# Mutations in a minibinder against phosphoheptose isomerase

Target, phosphoheptose isomerase: MSQRYCVDIDGTICTPTVGRDYHKAEPWQDRIKVLNKLYDEGNYIIYFTARAMGRFSDHPHSIASVKAEAVLFELTEKQLNDWGVKYHELIMGKPHADYFIDDKAWPDKVFFNDKR

Starting minibinder: MTAGEKLLKEIQNLSPEERKEMKIAVAHLTEEQKKMILEAAKSKDEAEEGLKYIKVFERRGKRRAKQGEVPPDEKLTKLFADFKEELNKAAAQ

Computed backbone of the complex, before any changes:
């Protein structure tokens, strides 16, 4: 059965980023392989990231999301491509938040069944 | 050449499909986003930054067009014409 997956990037498929060092992110190929398999099985894969949203948090969300996308979309796109990630959409502008509470959310360690 | 002049030139060269996507993008701009673009349009020294914002809106327009979330054509045409007029004024400053 075809499903839609909305997946975080930093701390989920690659190392977490401290500060603004997104270019230093290193891929977790074991997790990427799992998600690529879902892609190959006909599922729709969306990557949704809060990259740079904290940097621009002094702006309304509509402005912050444009600024974040303008500065980091191309880097993020290149990283996903270089890491061999298969996806249908890359979406910037995920709200800057300490926690996400959602009835459809899976904690990453549970979803991937790993110890990261 | 200012960022606004570069954008106006790009608009002239859009395919019909690209033009529809740009109209959809413009229709979804908030007032603050429009101000952001118009302010960037005045700059010669930051023309590259203004073009990055344009890429953002083009990308978003493509996504919205795929989702079928579009205003009526007459509204799209009016909003796009109004935006081009404002852009022209900003680019001339």
């Amino acid at each position: 059965m075809s499903q839609r997956y909305c997946v975080d990037i930093d701390g989920t498929i690659c190392t977490p980023t401290v500060g603004r060092d997104y270019h230093k992110a290193e891929p977790w190929q074991d997790r990427i392989k799992v998600l690529n398999k879902l892609y190959d099985e006909g599922n729709y894969i969306i990557y949704f990231t809060a990259r740079a949203m904290g940097r621009f948090s002094d702006h309304p969300h509509s402005i912050a999301s444009v600024k974040a996308e303008a500065v980091l979309f191309e880097l993020t796109e290149k990283q996903l491509n270089d890491w061999g990630v298969k996806y249908h959409e890359l979406i910037m502008g995920k709200p800057h938040a300490d926690y996400f509470i959602d009835d459809k959310a899976w904690p990453d360690k549970v979803f991937f069944n790993d110890k990261r | 050449m200012t960022a606004g002049e570069k954008l106006l030139k790009e608009i002239q060269n859009l395919s019909p499909e690209e033009r529809k996507e740009m109209k959809i993008a413009v229709a979804h701009l908030t007032e603050e986003q429009k101000k952001m673009i118009l302010e960037a349009a005045k700059s010669k020294d930051e023309a590259e930054e203004g073009l990055k914002y344009i890429k953002v809106f083009e990308r978003r327009g493509k996504r919205r067009a795929k989702q079928g979330e579009v205003p009526p054509d007459e509204k799209l045409t009016k909003l796009f014409a109004d935006f081009k007029e404002e852009l022209n004024k900003a680019a001339a400053q």

All structures were generated by a model, and all effects on binding were predicted from those interfaces rather than measured.

## R59I/R60Y

Our calculations indicated that R59I/R60Y strongly disfavored complex formation. In the starting design, both arginines on binder helix 4 formed salt bridges with target E69. R59 also lay against target F73, while R60 hydrogen-bonded to the backbone and side chain of target S65. The mutant could not be placed reliably, plausibly because neither new residue offered the glutamate a positive charge. The starting sequence remained the working design.

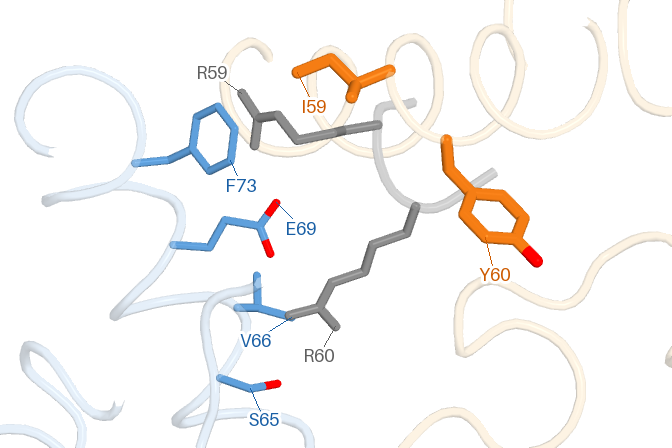
R59I/R60Y laid onto the earlier pose, with old side chains gray, new ones orange, and target S65, V66, E69 and F73 blue. Only one of the repeated predictions is pictured each time, with dashes for its possible hydrogen bonds; the text follows the consensus of the predictions, so the two can differ.

## L38V/A65L

Against the target, L38V/A65L was predicted to perform better than the working design. Binder position 38 in helix 3 became smaller and position 65 in helix 4 larger, but neither touched the target consistently before or after. The contacts therefore did not explain the gain. Both mutations were carried forward.

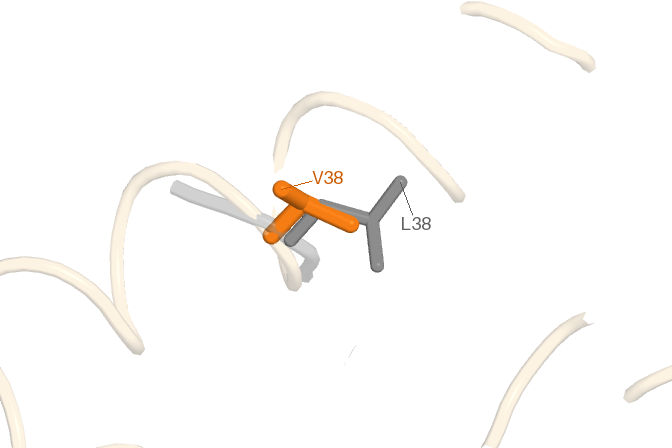
L38V, with no target residue close enough to draw.

## R60Q/K66P

Judged against the working design, the R60Q/K66P mutant's modelled hold was far looser. Glutamine only grazed target S65, V66 and E69, giving up the arginine's hydrogen bonds and salt bridge. Proline removed the hydrogen bond from binder K66 to target Y44 and may have distorted helix 4. Binder R59 gained packing against target E69, but binder E32 lost a hydrogen bond to target S62. Neither mutation was kept.

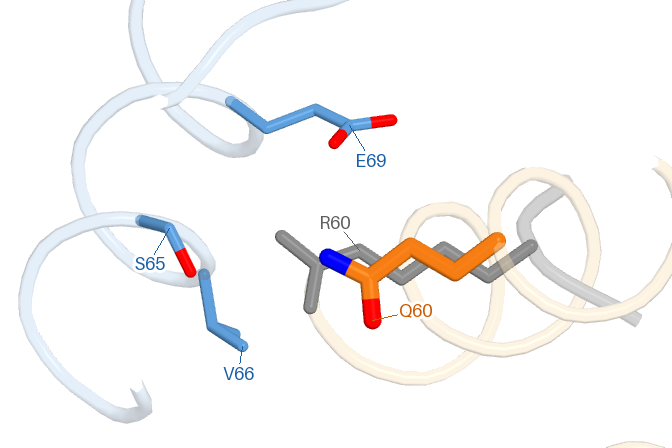
R60Q beside target S65, V66 and E69.

## I37M

With I37M, affinity for the target was expected to increase. This helix 3 position made no lasting target contact as either residue. A flexible, unbranched methionine might have suited the helix better next to the interface residue M36 of the binder, though the contacts offered no explanation. I37M joined the working design.

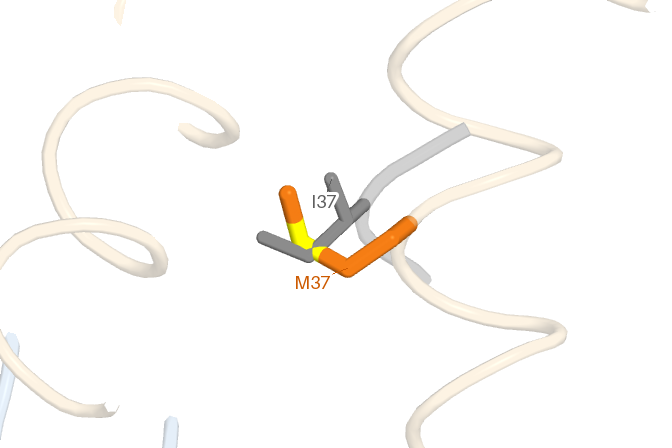
I37M, with no target residue within drawing range.

## R60P

The calculations indicated that R60P heavily disfavored complex formation. No dependable binding arrangement emerged. Proline could replace neither the arginine's salt bridge to target E69 nor its hydrogen bonds to target S65, and it risked kinking helix 4. Lost contacts and backbone strain could both have contributed, and the mutation was dropped.

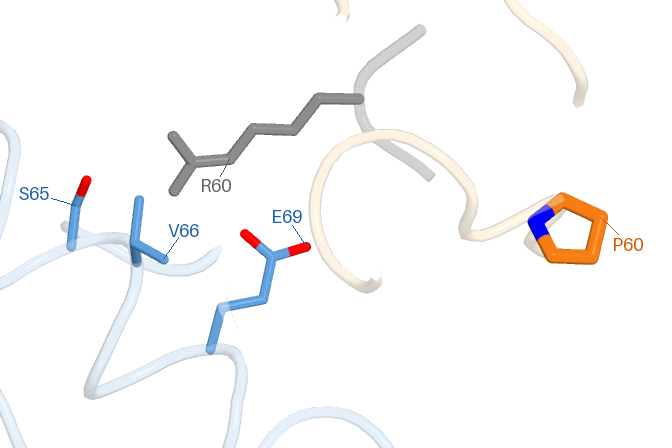
R60P laid onto the earlier pose, with target S65, V66 and E69.

## F57Y

The F57Y mutant performed far worse than the working design in the predictions. Either ring at this helix 4 position rested on target V66, but the surrounding contacts changed. Binder E32 left target P60, S62 and I63 for a salt bridge with target K67, while binder T30 and R60 picked up packing against target I63 and V66, respectively. The added hydroxyl may have fitted poorly in this nonpolar spot and nudged the interface. F57 was retained.

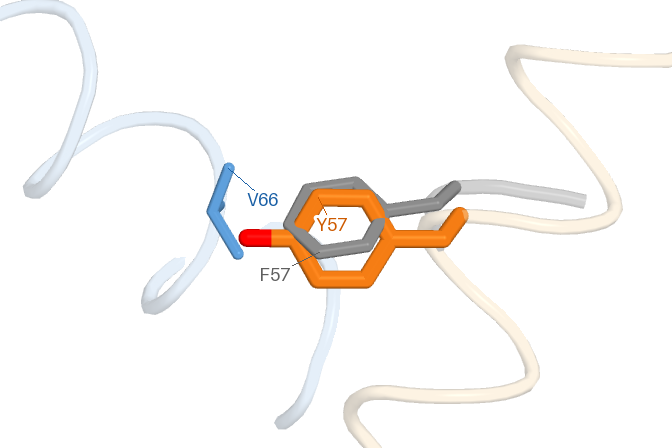
F57Y next to target V66.

## E32T/R59S

Relative to the working design, E32T/R59S had a much looser computed hold. E32, on binder helix 3, had lain against target P60 and I63 and hydrogen-bonded to target S62, while binder R59 had engaged target E69 and F73. With shorter, uncharged residues at both sites, the mutant found no convincing placement, perhaps because both helices lost reach at once. It was set aside.

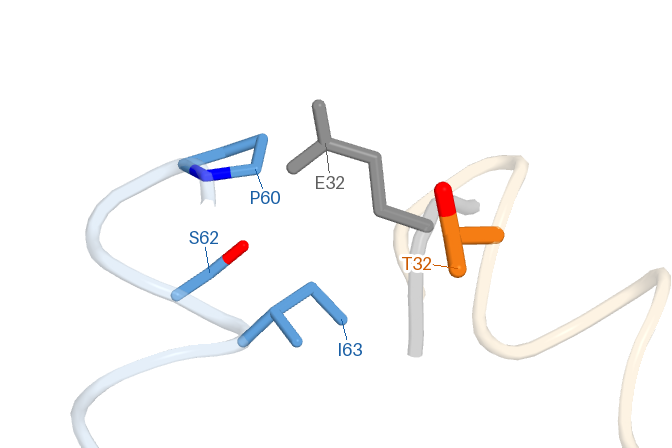
E32T with target P60, S62 and I63.

## M36W/K55H

With M36W/K55H, affinity was predicted to fall sharply. M36 on binder helix 3 had nestled against target I63, V66 and K67, whereas tryptophan kept no stable contact, suggesting that its rigid bulk did not fit. On helix 4, histidine only brushed target E74, formerly the lysine's salt-bridge partner. Binder E32 also lost target P60, S62 and I63, although binder R60 gained packing against target V66. The two mutations' effects could not be separated, and both were discarded.

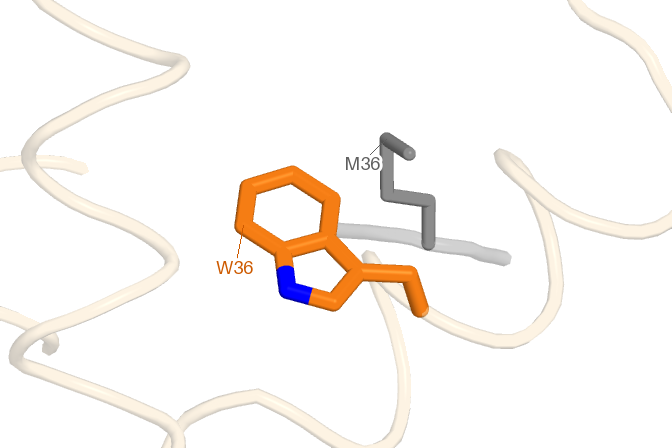
M36W, with the old binder laid onto the new pose and no target residue near enough to draw.

## E32R/R60F

Our calculations indicated that E32R/R60F strongly disfavored association. The mutations removed the glutamate that met target P60, S62 and I63 and the arginine that held target S65 and E69, and the mutant's position on the target was left uncertain. Phenylalanine could supply none of the arginine's polar bonds, but the charge reversal at binder position 32 may also have mattered. The working design stood.

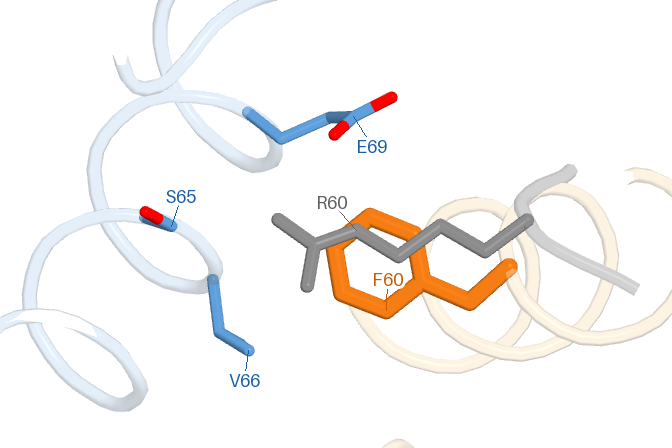
R60F with target S65, V66 and E69.

## E32N/Q67E

Against the target, E32N/Q67E was computed to perform far worse than the working design. The shorter asparagine still reached target I63, but no longer P60 or S62. On binder helix 4, Q67 had made only glancing contact with target E89, and glutamate now placed a negative charge beside that acid. Lost reach and repulsion were both plausible costs, and neither mutation was adopted.

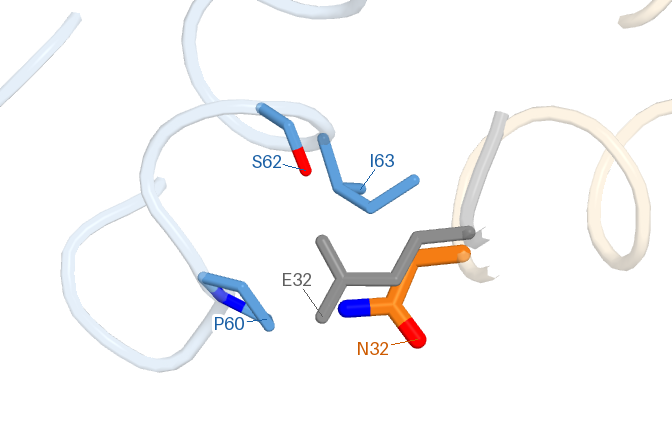
E32N near target P60, S62 and I63.

## E32R/R60E

Compared with the working design, the E32R/R60E mutant's predicted hold was far looser. Neither charge-reversed residue stayed in contact with the target, and the binder shifted. Binder Q33 lost its hydrogen bond to the target S62 backbone and its packing against target V66, and binder M36 parted from target I63, while binder R59 gained packing against target E69. Repulsion between the new E60 and target E69 may have encouraged the movement. The mutant was dropped.

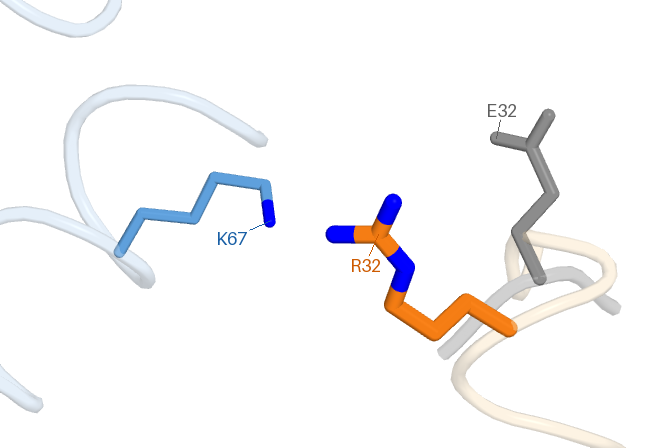
E32R and target K67, with the old binder laid onto the new pose.

## L7I/Q67H

With L7I/Q67H, affinity was expected to rise. Histidine hydrogen-bonded to target E89, which glutamine had scarcely reached, and binder R63, a helical turn away, gained packing against target I91. Position 7 in binder helix 1 had no persistent target contact either way. A donor suited to the target's acidic strand residue seemed the likelier cause, though Q67H was not tested alone. Both mutations entered the working design.

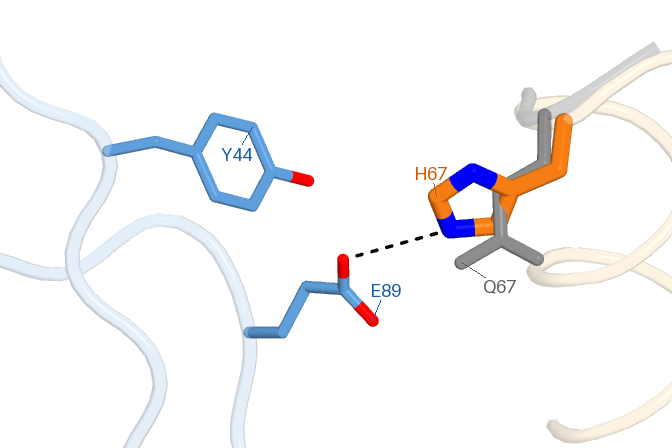
Q67H with target Y44 and E89.

## V56I/K66E

The calculations indicated that V56I/K66E disfavored complex formation. On helix 4, isoleucine met the same target residues as valine had: V66, E69 and A70. Glutamate, however, lost the lysine's hydrogen bond to target Y44. The hydrogen bond from binder Y53 to target K67 and the salt bridge from binder K55 to target E74 also disappeared. Added bulk, the missing donor or both could have been responsible, and neither mutation was kept.

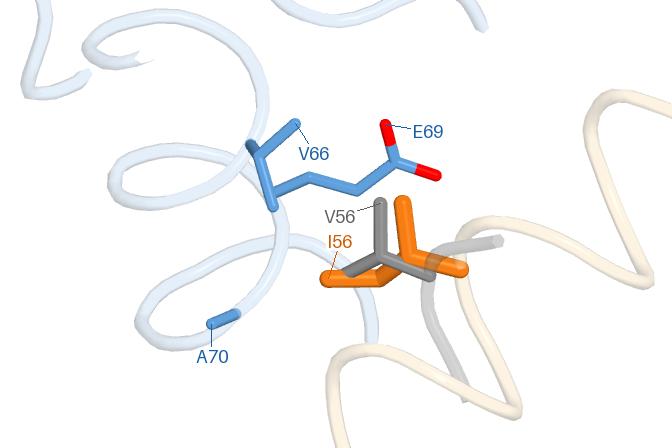
V56I against target V66, E69 and A70.

## V56H

The V56H mutant was predicted to perform far worse than the working design. Valine had fitted against V66, E69 and A70 on the target helix, whereas histidine yielded no trustworthy pose. This single mutation suggested that the site suited a compact nonpolar side chain much better than a larger, polar ring. V56 stayed.

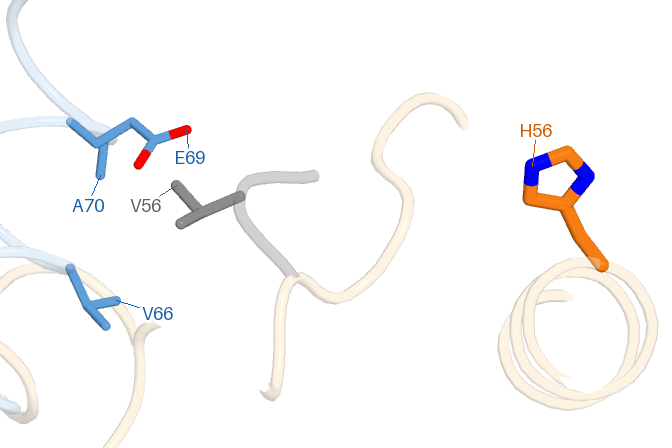
V56H laid onto the earlier pose, with target V66, E69 and A70.

## K55E

Judged against the working design, the K55E mutant's modelled hold was neither noticeably firmer nor looser. The helix 4 lysine's salt bridge with target E74 gave way to two neighboring negative charges. Binder K52 formed a new salt bridge with that same glutamate, however, which probably offset the loss. The working design kept K55.

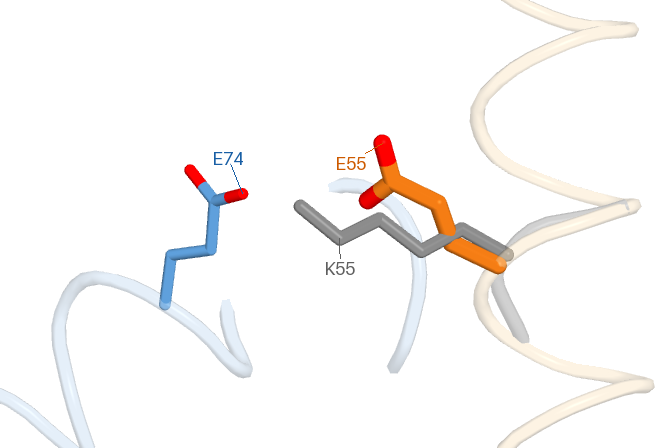
K55E beside target E74.

## R59S

With R59S alone, affinity was predicted to decrease. Serine barely reached target E69, and both the salt bridge there and the packing against target F73 were gone. Arginine's charge and length thus both appeared useful. The setback was milder than that of E32T/R59S, hinting that E32T had carried its own cost, although the working design had changed in between. R59 was retained.

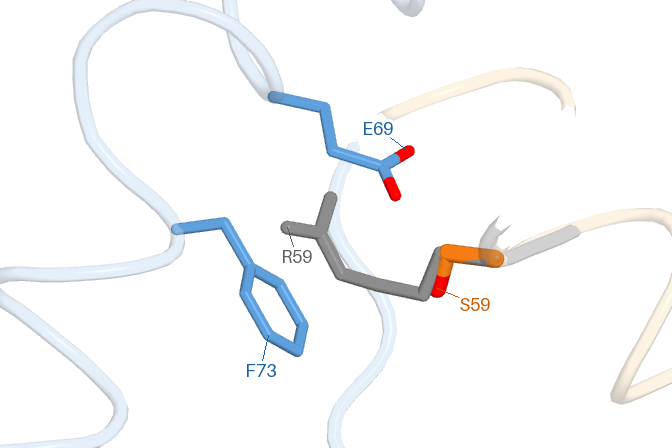
R59S with target E69 and F73.

## Q12E/L87I

Our calculations indicated that Q12E/L87I was roughly neutral toward complex formation. These positions, in binder helices 1 and 5, had no sustained target contact before or after. Binder R60 gained packing against target V66 without evident benefit. The mutations were not carried forward.

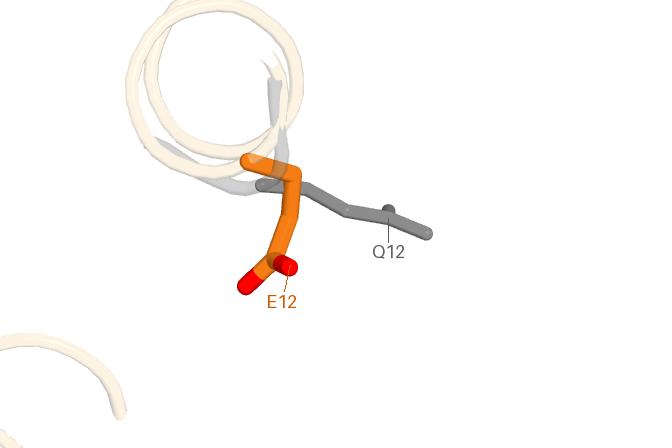
Q12E, with no target residue close enough to show.

## The final design and what the predictions favored

The best design carried L7I/I37M/L38V/A65L/Q67H. It was predicted to perform far better than the start, and its interface was modelled with confidence.

Final sequence: MTAGEKILKEIQNLSPEERKEMKIAVAHLTEEQKKMMVEAAKSKDEAEEGLKYIKVFERRGKRRLKHGEVPPDEKLTKLFADFKEELNKAAAQ

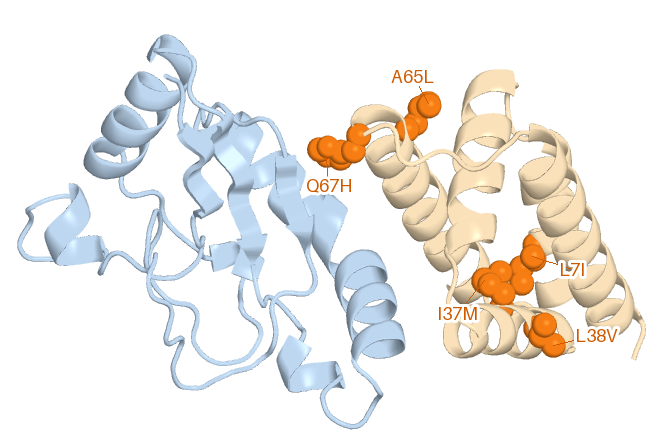
The final complex, with the target pale blue, the binder pale orange and side chains that differ from the start as orange spheres.

The predictions favored a binder that covered target I63, V66 and A70 with closely fitting nonpolar groups from helices 3 and 4: flexible M36, compact V56, and the rings of Y53 and F57. Around these they favored long polar side chains. Binder E32 and Q33 hydrogen-bonded to target S62, and binder R59 and R60 paired with target E69 while also reaching target F73 and S65, respectively. Every mutant that replaced R60 fared far worse, although only proline was tried alone.

Farther along helix 4, the favored design offered hydrogen-bond donors, with binder R63 and H67 meeting target E89 and binder K66 meeting target Y44. Binder K55 was more forgiving, apparently because binder K52 could stand in for it. Some hydrophobic exchanges outside the contact surface also helped, for reasons the contacts did not reveal.

The predictions argued against a polar ring at binder position 56, an added hydroxyl at 57, a short side chain at 59 and proline at 60. On the weaker evidence of paired mutations, they also disfavored shortening E32 or reversing its charge, a bulky ring at 36, and acidic residues at 60, 66 or 67.